# Replacements in a minibinder against a DUF3842 family protein

The target was a DUF3842 family protein from Eubacteriales.

Target sequence: MRIAVIDGQGGGIGKSIVEKLRKELMEDIEIVALGTNSLATSFMMKAGANEGATGENAIVYNSSKVHIIIGAIGIIAANSMLGELTPTMAKAIAESPAKKVLLPLNRCNIEVVGVDKSEPLPHLIDKVVQSIKESMKRC

Starting binder sequence: HHHGNYEDVPGEEMAELFEIALKLAPPADFERIKQEHLAAPRQMKPENQEEVLRLLAAAPATGPRREAIDRFIAELKRQRAAGLQ

Predicted structure:
């Protein structure tokens, strides 16, 4: 199973996701780190991603070549992350046939009803890992 | 947890991230990578900035990566000097 983790800005969310995926799923998955900037990509590589690439072309190219895309919900919102997430990136991610597993962390002008806004990041990431495990069972 | 606040990031970690980025990219990208990685140190505590400078100066890199590291060091020093104004 090939999984893309997409992040930008400081890369902290992407780092945490990759760390937990690697810890819980070990070598059963291949992780492609896709950063909007090279700092974010480097964080995810250090955290245990198998491959990493940075920038719009990398995200557009790889979004259709993975089974699952993980990131903050802002990765499908044009010009999120203070413009680091371009409209072209958002379109490619959203239109990908990959399953999108998105954390409700981007709060600017996006409200996701039915979620606990106080839920800490580690708990959200545990839910991401559980979603991946369920997806592996169905295949 | 470093989602736009780098004040407590250890300099060792920041230096390592920059070296990883240079290893992943062709030399044509090094100027862009430098600019992306320079945004974070301005938010770090001065002692952590000093650690980045020390570790990168001592890095064993050669060739184009050495040149990119030296340019990063020079620019971070200029930004620190400007910040004292």
């Amino acid at each position: 199973m090939r999984i893309a983790v997409i992040d930008g800005q400081g890369g902290g969310i992407g780092k945490s996701i990759v760390e937990k995926l690697r810890k819980e799923l070990m070598e059963d998955i291949e992780i492609v780190a896709l950063g909007t900037n090279s700092l974010a990509t480097s964080f995810m590589m250090k955290a245990g991603a198998n491959e990493g690439a940075t920038g719009e072309n990398a995200i557009v190219y790889n979004s259709s070549k993975v089974h699952i895309i993980i990131g903050a919900i802002g990765i499908i919102a044009a010009n999120s992350m203070l413009g680091e997430l371009t409209p072209t990136m958002a379109k490619a991610i959203a239109e990908s046939p990959a399953k999108k597993v998105l954390l409700p962390l981007n709060r600017c002008n996006i409200e996701v009803v039915g979620v606990d806004k106080s839920e800490p990041l580690p708990h959200l990431i545990d839910k991401v890992v559980q979603s991946i495990k369920e997806s592996m069972k169905r295949c | 947890h470093h989602h736009g606040n780098y004040e407590d990031v250890p300099g060792e970690e920041m230096a390592e991230l920059f070296e990883i980025a240079l290893k992943l990219a062709p030399p044509a990208d090094f100027e862009r990578i430098k600019q992306e990685h320079l945004a974070a140190p301005r938010q770090m505590k001065p002692e952590n900035q000093e650690e980045v400078l020390r570790l990168l100066a001592a890095a064993p890199a050669t060739g184009p990566r050495r040149e990119a590291i030296d340019r990063f060091i020079a620019e971070l020093k200029r930004q620190r000097a400007a910040g004292l104004q």

All structures and binding changes described here were computed rather than measured.

## p.His3Arg + p.Tyr6Leu

The variant p.His3Arg + p.Tyr6Leu was a poorer predicted binder than the starting design, which remained the current lead. In the binder's N-terminal loop, His3 had grazed target Ile13, and Tyr6 had rested against target Gly10 and Leu39. Losing the aromatic ring may have mattered, but the variant could not be placed reliably on the target.

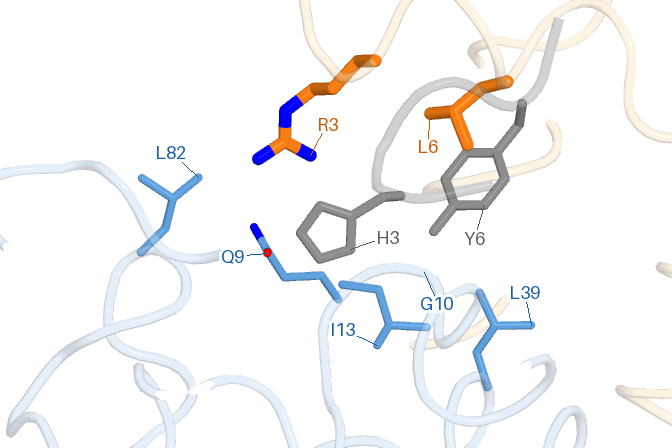
Binder p.His3Arg + p.Tyr6Leu overlaid on the earlier pose, with old side chains gray, new ones orange and target residues, including Gly10, Ile13 and Leu39, blue. Here and below, any dashes link polar atoms that lie close in one sampled model; only those that persist from model to model count as bonds in the text.

## p.Tyr6Phe + p.His37Phe

Predicted affinity was much higher with p.Tyr6Phe + p.His37Phe, which became the current lead. Binder Phe6 retained contact with target Leu39 but not Gly10. In helix 2, binder Phe37 lay against target Ser38 and Leu39 without histidine's hydrogen bonds. Binder Glu13 and Leu17 lost contact with target Phe43 and Leu39, respectively. Less polar rings may have suited the surface around target Leu39, although the contacts alone did not explain the gain.

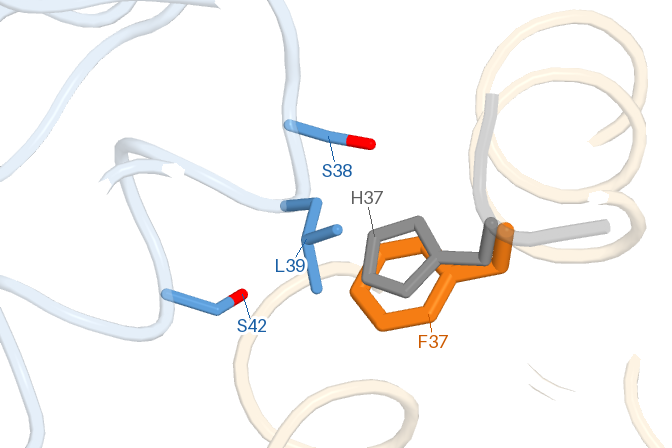
Binder p.His37Phe with target Ser38, Leu39 and Ser42.

## p.Glu13Asp + p.Ile20Arg

The pair p.Glu13Asp + p.Ile20Arg was predicted to bind far worse and was dropped. In helix 1, binder Glu13 had formed a salt bridge with target Lys46, while binder Ile20 had covered target Ser42 and Met45. No dependable pose emerged. Aspartate may have been too short for the bridge, and arginine too polar beside the methionine.

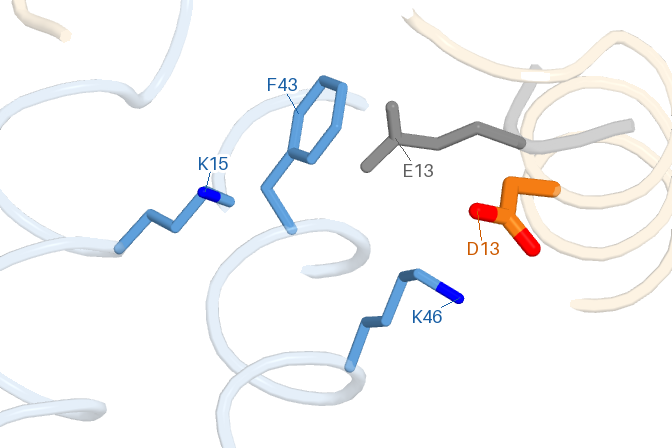
Binder p.Glu13Asp with target Lys15, Phe43 and Lys46.

## p.Ile20Lys + p.Glu36Leu

With p.Ile20Lys + p.Glu36Leu, predicted affinity was much lower, so the current lead stood. Binder Glu36 had touched target Asn37 and hydrogen-bonded to both the backbone and side chain of target Ser38, bonds a leucine side chain cannot make. Lysine also put a charge where binder Ile20 had met target Met45. Either could have contributed, and the variant's placement was uncertain.

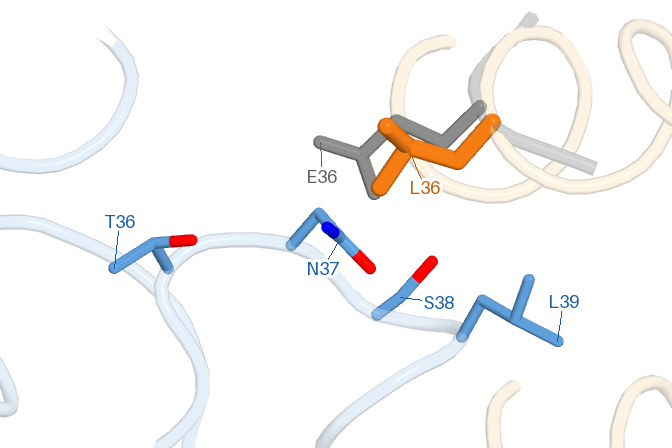
Binder p.Glu36Leu overlaid on the earlier pose, near target Asn37, Ser38 and Leu39.

## p.His2Asn + p.Leu24Ile

The variant p.His2Asn + p.Leu24Ile was a better predicted binder and was carried forward. In helix 1, binder Ile24 kept leucine's contact with target Met45 and also reached target Gly52, while binder Ile20 gained contact with target Lys46. Binder His2 had brushed target Gln9, whereas Asn2 had no consistent partner. This suggested that isoleucine's branching improved the fit, though the replacements were not tested separately.

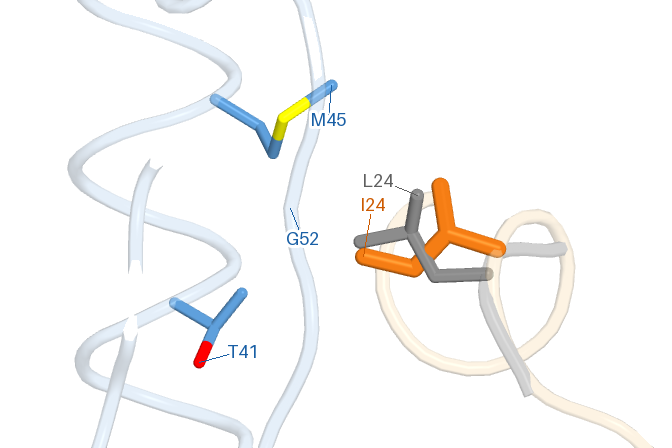
Binder p.Leu24Ile with target Thr41, Met45 and Gly52.

## p.Phe6Ile + p.Phe18Ser

Together, p.Phe6Ile + p.Phe18Ser were expected to hurt binding greatly and were not kept. In the current lead, binder Phe6 lay against target Gly10 and Leu39, while binder Phe18 made no lasting target contact. The variant's binding mode was unresolved. Position 6 may have needed a ring, or serine may have weakened the binder's own fold around helix 1.

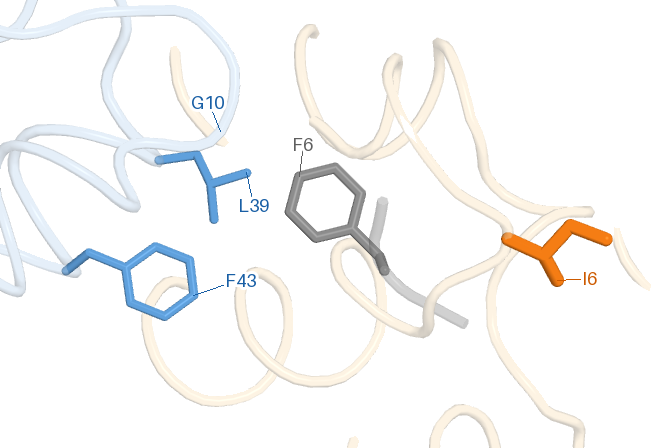
Binder p.Phe6Ile overlaid on the earlier pose, near target Gly10, Leu39 and Phe43.

## p.Phe30Tyr + p.Pro41Ala

The combination p.Phe30Tyr + p.Pro41Ala was predicted to bind better and became the current lead. Neither helix 2 position consistently touched the target before or after, but neighbouring binder Ala40 gained contact with target Leu39. Because proline disrupts helical hydrogen bonding, alanine may have let this stretch settle against the target. A contribution from binder Tyr30 could not be excluded.

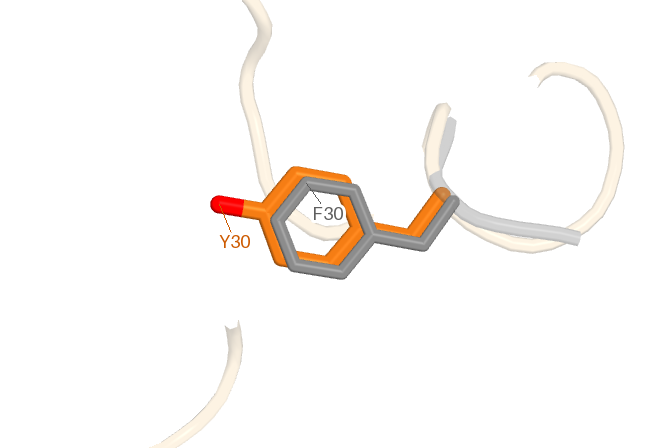
Binder p.Phe30Tyr, with no target residue near enough to be drawn.

## p.Ile24Asn + p.Ala40Met

A far poorer predicted binder resulted from p.Ile24Asn + p.Ala40Met, and it was discarded. Binder Ile24 had fitted against target Met45 and Gly52, and binder Ala40 against target Leu39. The new contacts could not be established. Asparagine plausibly weakened nonpolar packing, while methionine may have crowded a space suited to a methyl group.

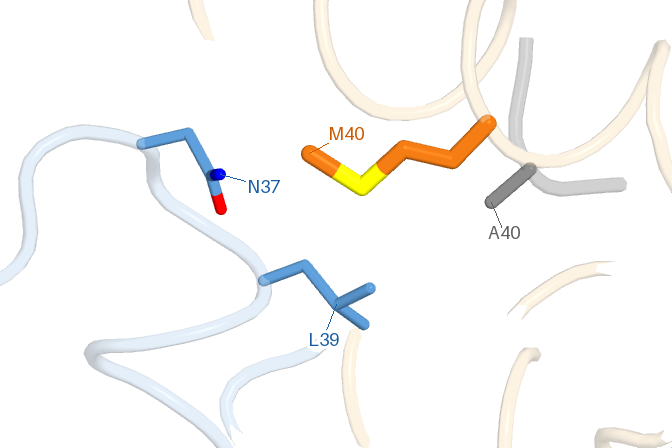
Binder p.Ala40Met with target Asn37 and Leu39.

## p.Ile20Met + p.Arg32Met

Predicted affinity was much lower for p.Ile20Met + p.Arg32Met, which was not retained. Binder Met20 still met target Ser42 and Met45 but lacked isoleucine's contact with target Lys46. In helix 2, binder Met32 lost arginine's marginal contact with target Thr54. These modest differences hardly explained so large a decline, although methionine's flexibility or the lost charge may have played a part.

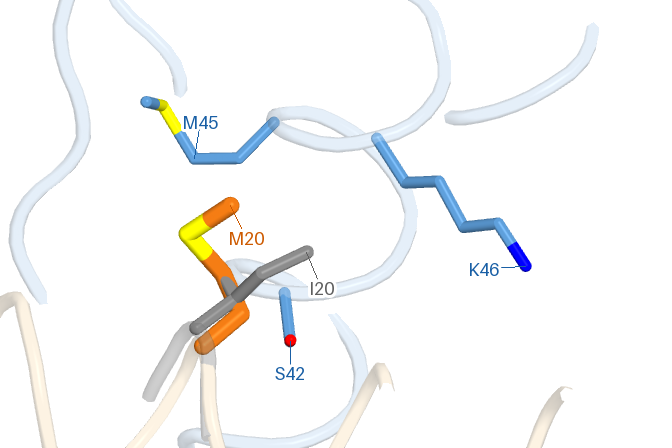
Binder p.Ile20Met with target Ser42, Met45 and Lys46.

## p.Asn2Glu + p.His3Ser

The pair p.Asn2Glu + p.His3Ser left predicted affinity essentially unchanged and was not adopted. In the current lead, binder Asn2 had come to hydrogen-bond with the backbone of target Gly8 and Gly12 and to touch target Gly10, Gly11 and Ile13. Binder His3 had skimmed target Gln9 and Arg107. Both new residues merely grazed target Gln9, suggesting that these loop contacts contributed little.

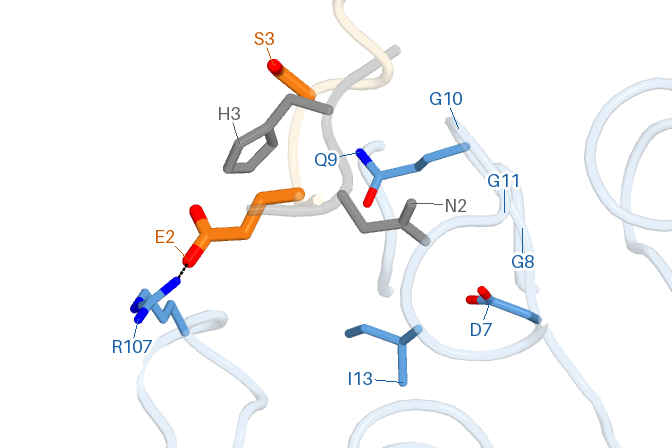
Binder p.Asn2Glu + p.His3Ser with target residues including Gly8, Gln9, Ile13 and Arg107.

## p.His1Gln + p.Phe37His

The variant p.His1Gln + p.Phe37His was predicted to bind worse and was set aside. Binder Gln1 lost histidine's contact with target Arg107. Binder His37 touched target Leu39, as phenylalanine had, but exchanged packing against target Ser38 for a hydrogen bond. Alongside the earlier gain with Phe37, this suggested a preference for a nonpolar ring, though neither variant isolated that position.

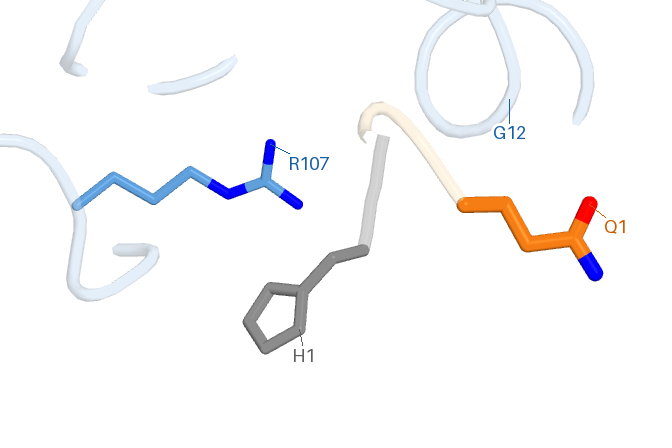
Binder p.His1Gln with target Gly12 and Arg107.

## p.Glu16Tyr + p.Ile33Lys

The replacements p.Glu16Tyr + p.Ile33Lys were expected to hurt binding severely and were rejected. Binder Glu16 had lain along target Lys46 in a salt bridge, and binder Ile33 had touched target Ser38. No reliable complex was obtained. Tyrosine removed a complementary charge and lysine added a charge at a packing position, either of which might have caused the loss.

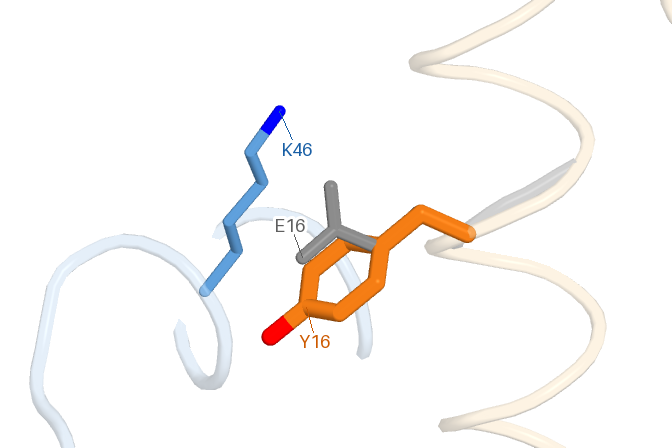
Binder p.Glu16Tyr overlaid on the earlier pose, beside target Lys46.

## p.Ile20Tyr + p.Ala40Tyr

With p.Ile20Tyr + p.Ala40Tyr, the design was a much poorer predicted binder, and the current lead was kept. Binder Ile20 had nestled among target Ser42, Met45 and Lys46, and binder Ala40 had adjoined target Leu39. Tyrosine may have been too bulky at either site, although the pose was too uncertain to show this.

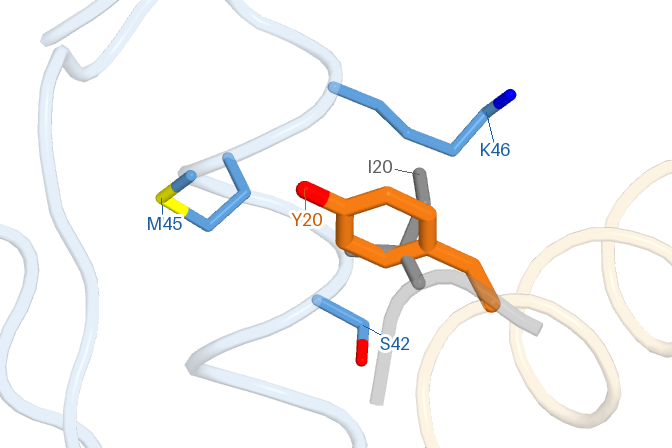
Binder p.Ile20Tyr with target Ser42, Met45 and Lys46.

## p.Phe6Tyr + p.Leu76Phe

Predicted affinity was higher with p.Phe6Tyr + p.Leu76Phe, and both were carried forward. Binder Tyr6 preserved the contact with target Leu39 and added a hydrogen bond to the backbone of target Gln9, while binder Ile33 lost contact with target Ser38. Binder position 76, in helix 4, had no persistent target contact with either side chain. The new bond or altered internal packing may have helped. Tyrosine's return also hinted that its earlier removal had not driven that large gain.

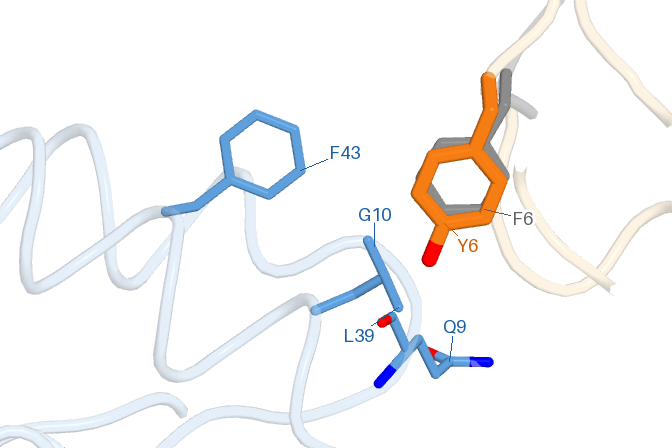
Binder p.Phe6Tyr with target Gln9, Gly10, Leu39 and Phe43.

## p.Glu16Trp + p.Glu36Asn

The variant p.Glu16Trp + p.Glu36Asn was predicted to bind far worse and was dropped. It removed both the binder carboxylate paired with target Lys46 and the one hydrogen-bonded to target Ser38, and it gave no trustworthy pose. Tryptophan cannot form a salt bridge, and the shorter, neutral asparagine may have failed to reproduce the hydrogen bonds.

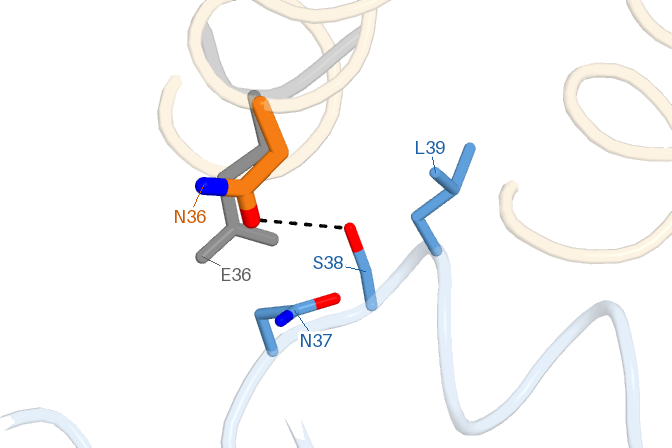
Binder p.Glu36Asn with target Asn37, Ser38 and Leu39.

## p.Glu36Leu + p.Phe37Ile

For p.Glu36Leu + p.Phe37Ile, predicted affinity was much lower, leaving the current lead in place. The binder gave up the glutamate that hydrogen-bonded to target Ser38 and the ring that covered target Ser38 and Leu39. Its new position was uncertain, but hydrophobicity alone appeared insufficient in this part of helix 2.

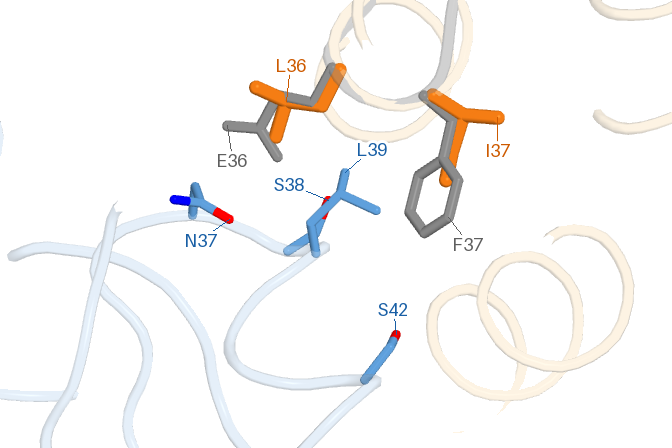
Binder p.Glu36Leu + p.Phe37Ile overlaid on the earlier pose, near target Asn37, Ser38, Leu39 and Ser42.

## The final design and what the predictions favored

The best design carried p.His2Asn + p.Leu24Ile + p.Phe30Tyr + p.His37Phe + p.Pro41Ala + p.Leu76Phe. It was a far better predicted binder than the starting design, with a confidently modelled interface.

Final binder sequence: HNHGNYEDVPGEEMAELFEIALKIAPPADYERIKQEFLAAARQMKPENQEEVLRLLAAAPATGPRREAIDRFIAEFKRQRAAGLQ

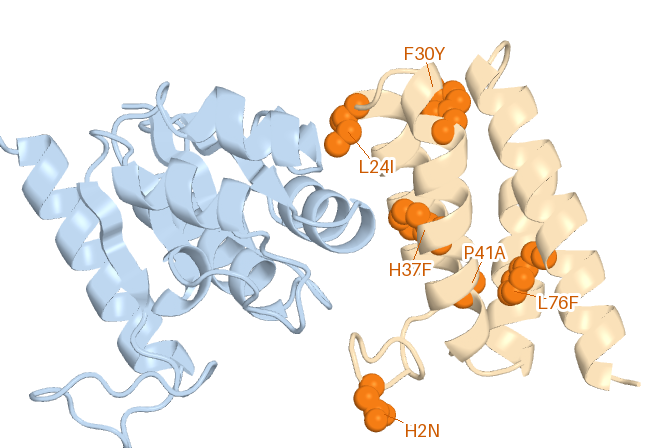
The final complex, with the target pale blue, the binder pale orange and side chains differing from the start as orange spheres.

The predictions favored nonpolar packing along the target helix from Ser38 to Lys46, flanked by glutamates. Because replacements came in pairs, preferences at single positions remained inferences. On binder helix 1, Glu13 and Glu16 paired with target Lys46, while Leu17, Ile20 and Ile24 together covered target Ser42, Phe43, Met45, Lys46 and Gly52. The backbone of binder Leu17 and Ala21 hydrogen-bonded to target Ser42.

On binder helix 2, the favored arrangement had Glu36 hydrogen-bonding to target Ser38, a nonpolar ring at 37 and a small residue at 40 against target Leu39, and possibly alanine rather than proline at 41. The binder loop fared best with an aromatic residue at 6, whereas positions 2 and 3 seemed more tolerant. The predictions argued against replacing the interface glutamates, exchanging Ile20 for charged, flexible or aromatic residues, and placing a polar side chain at 24, a bulky one at 40 or an aliphatic one at 6 or 37.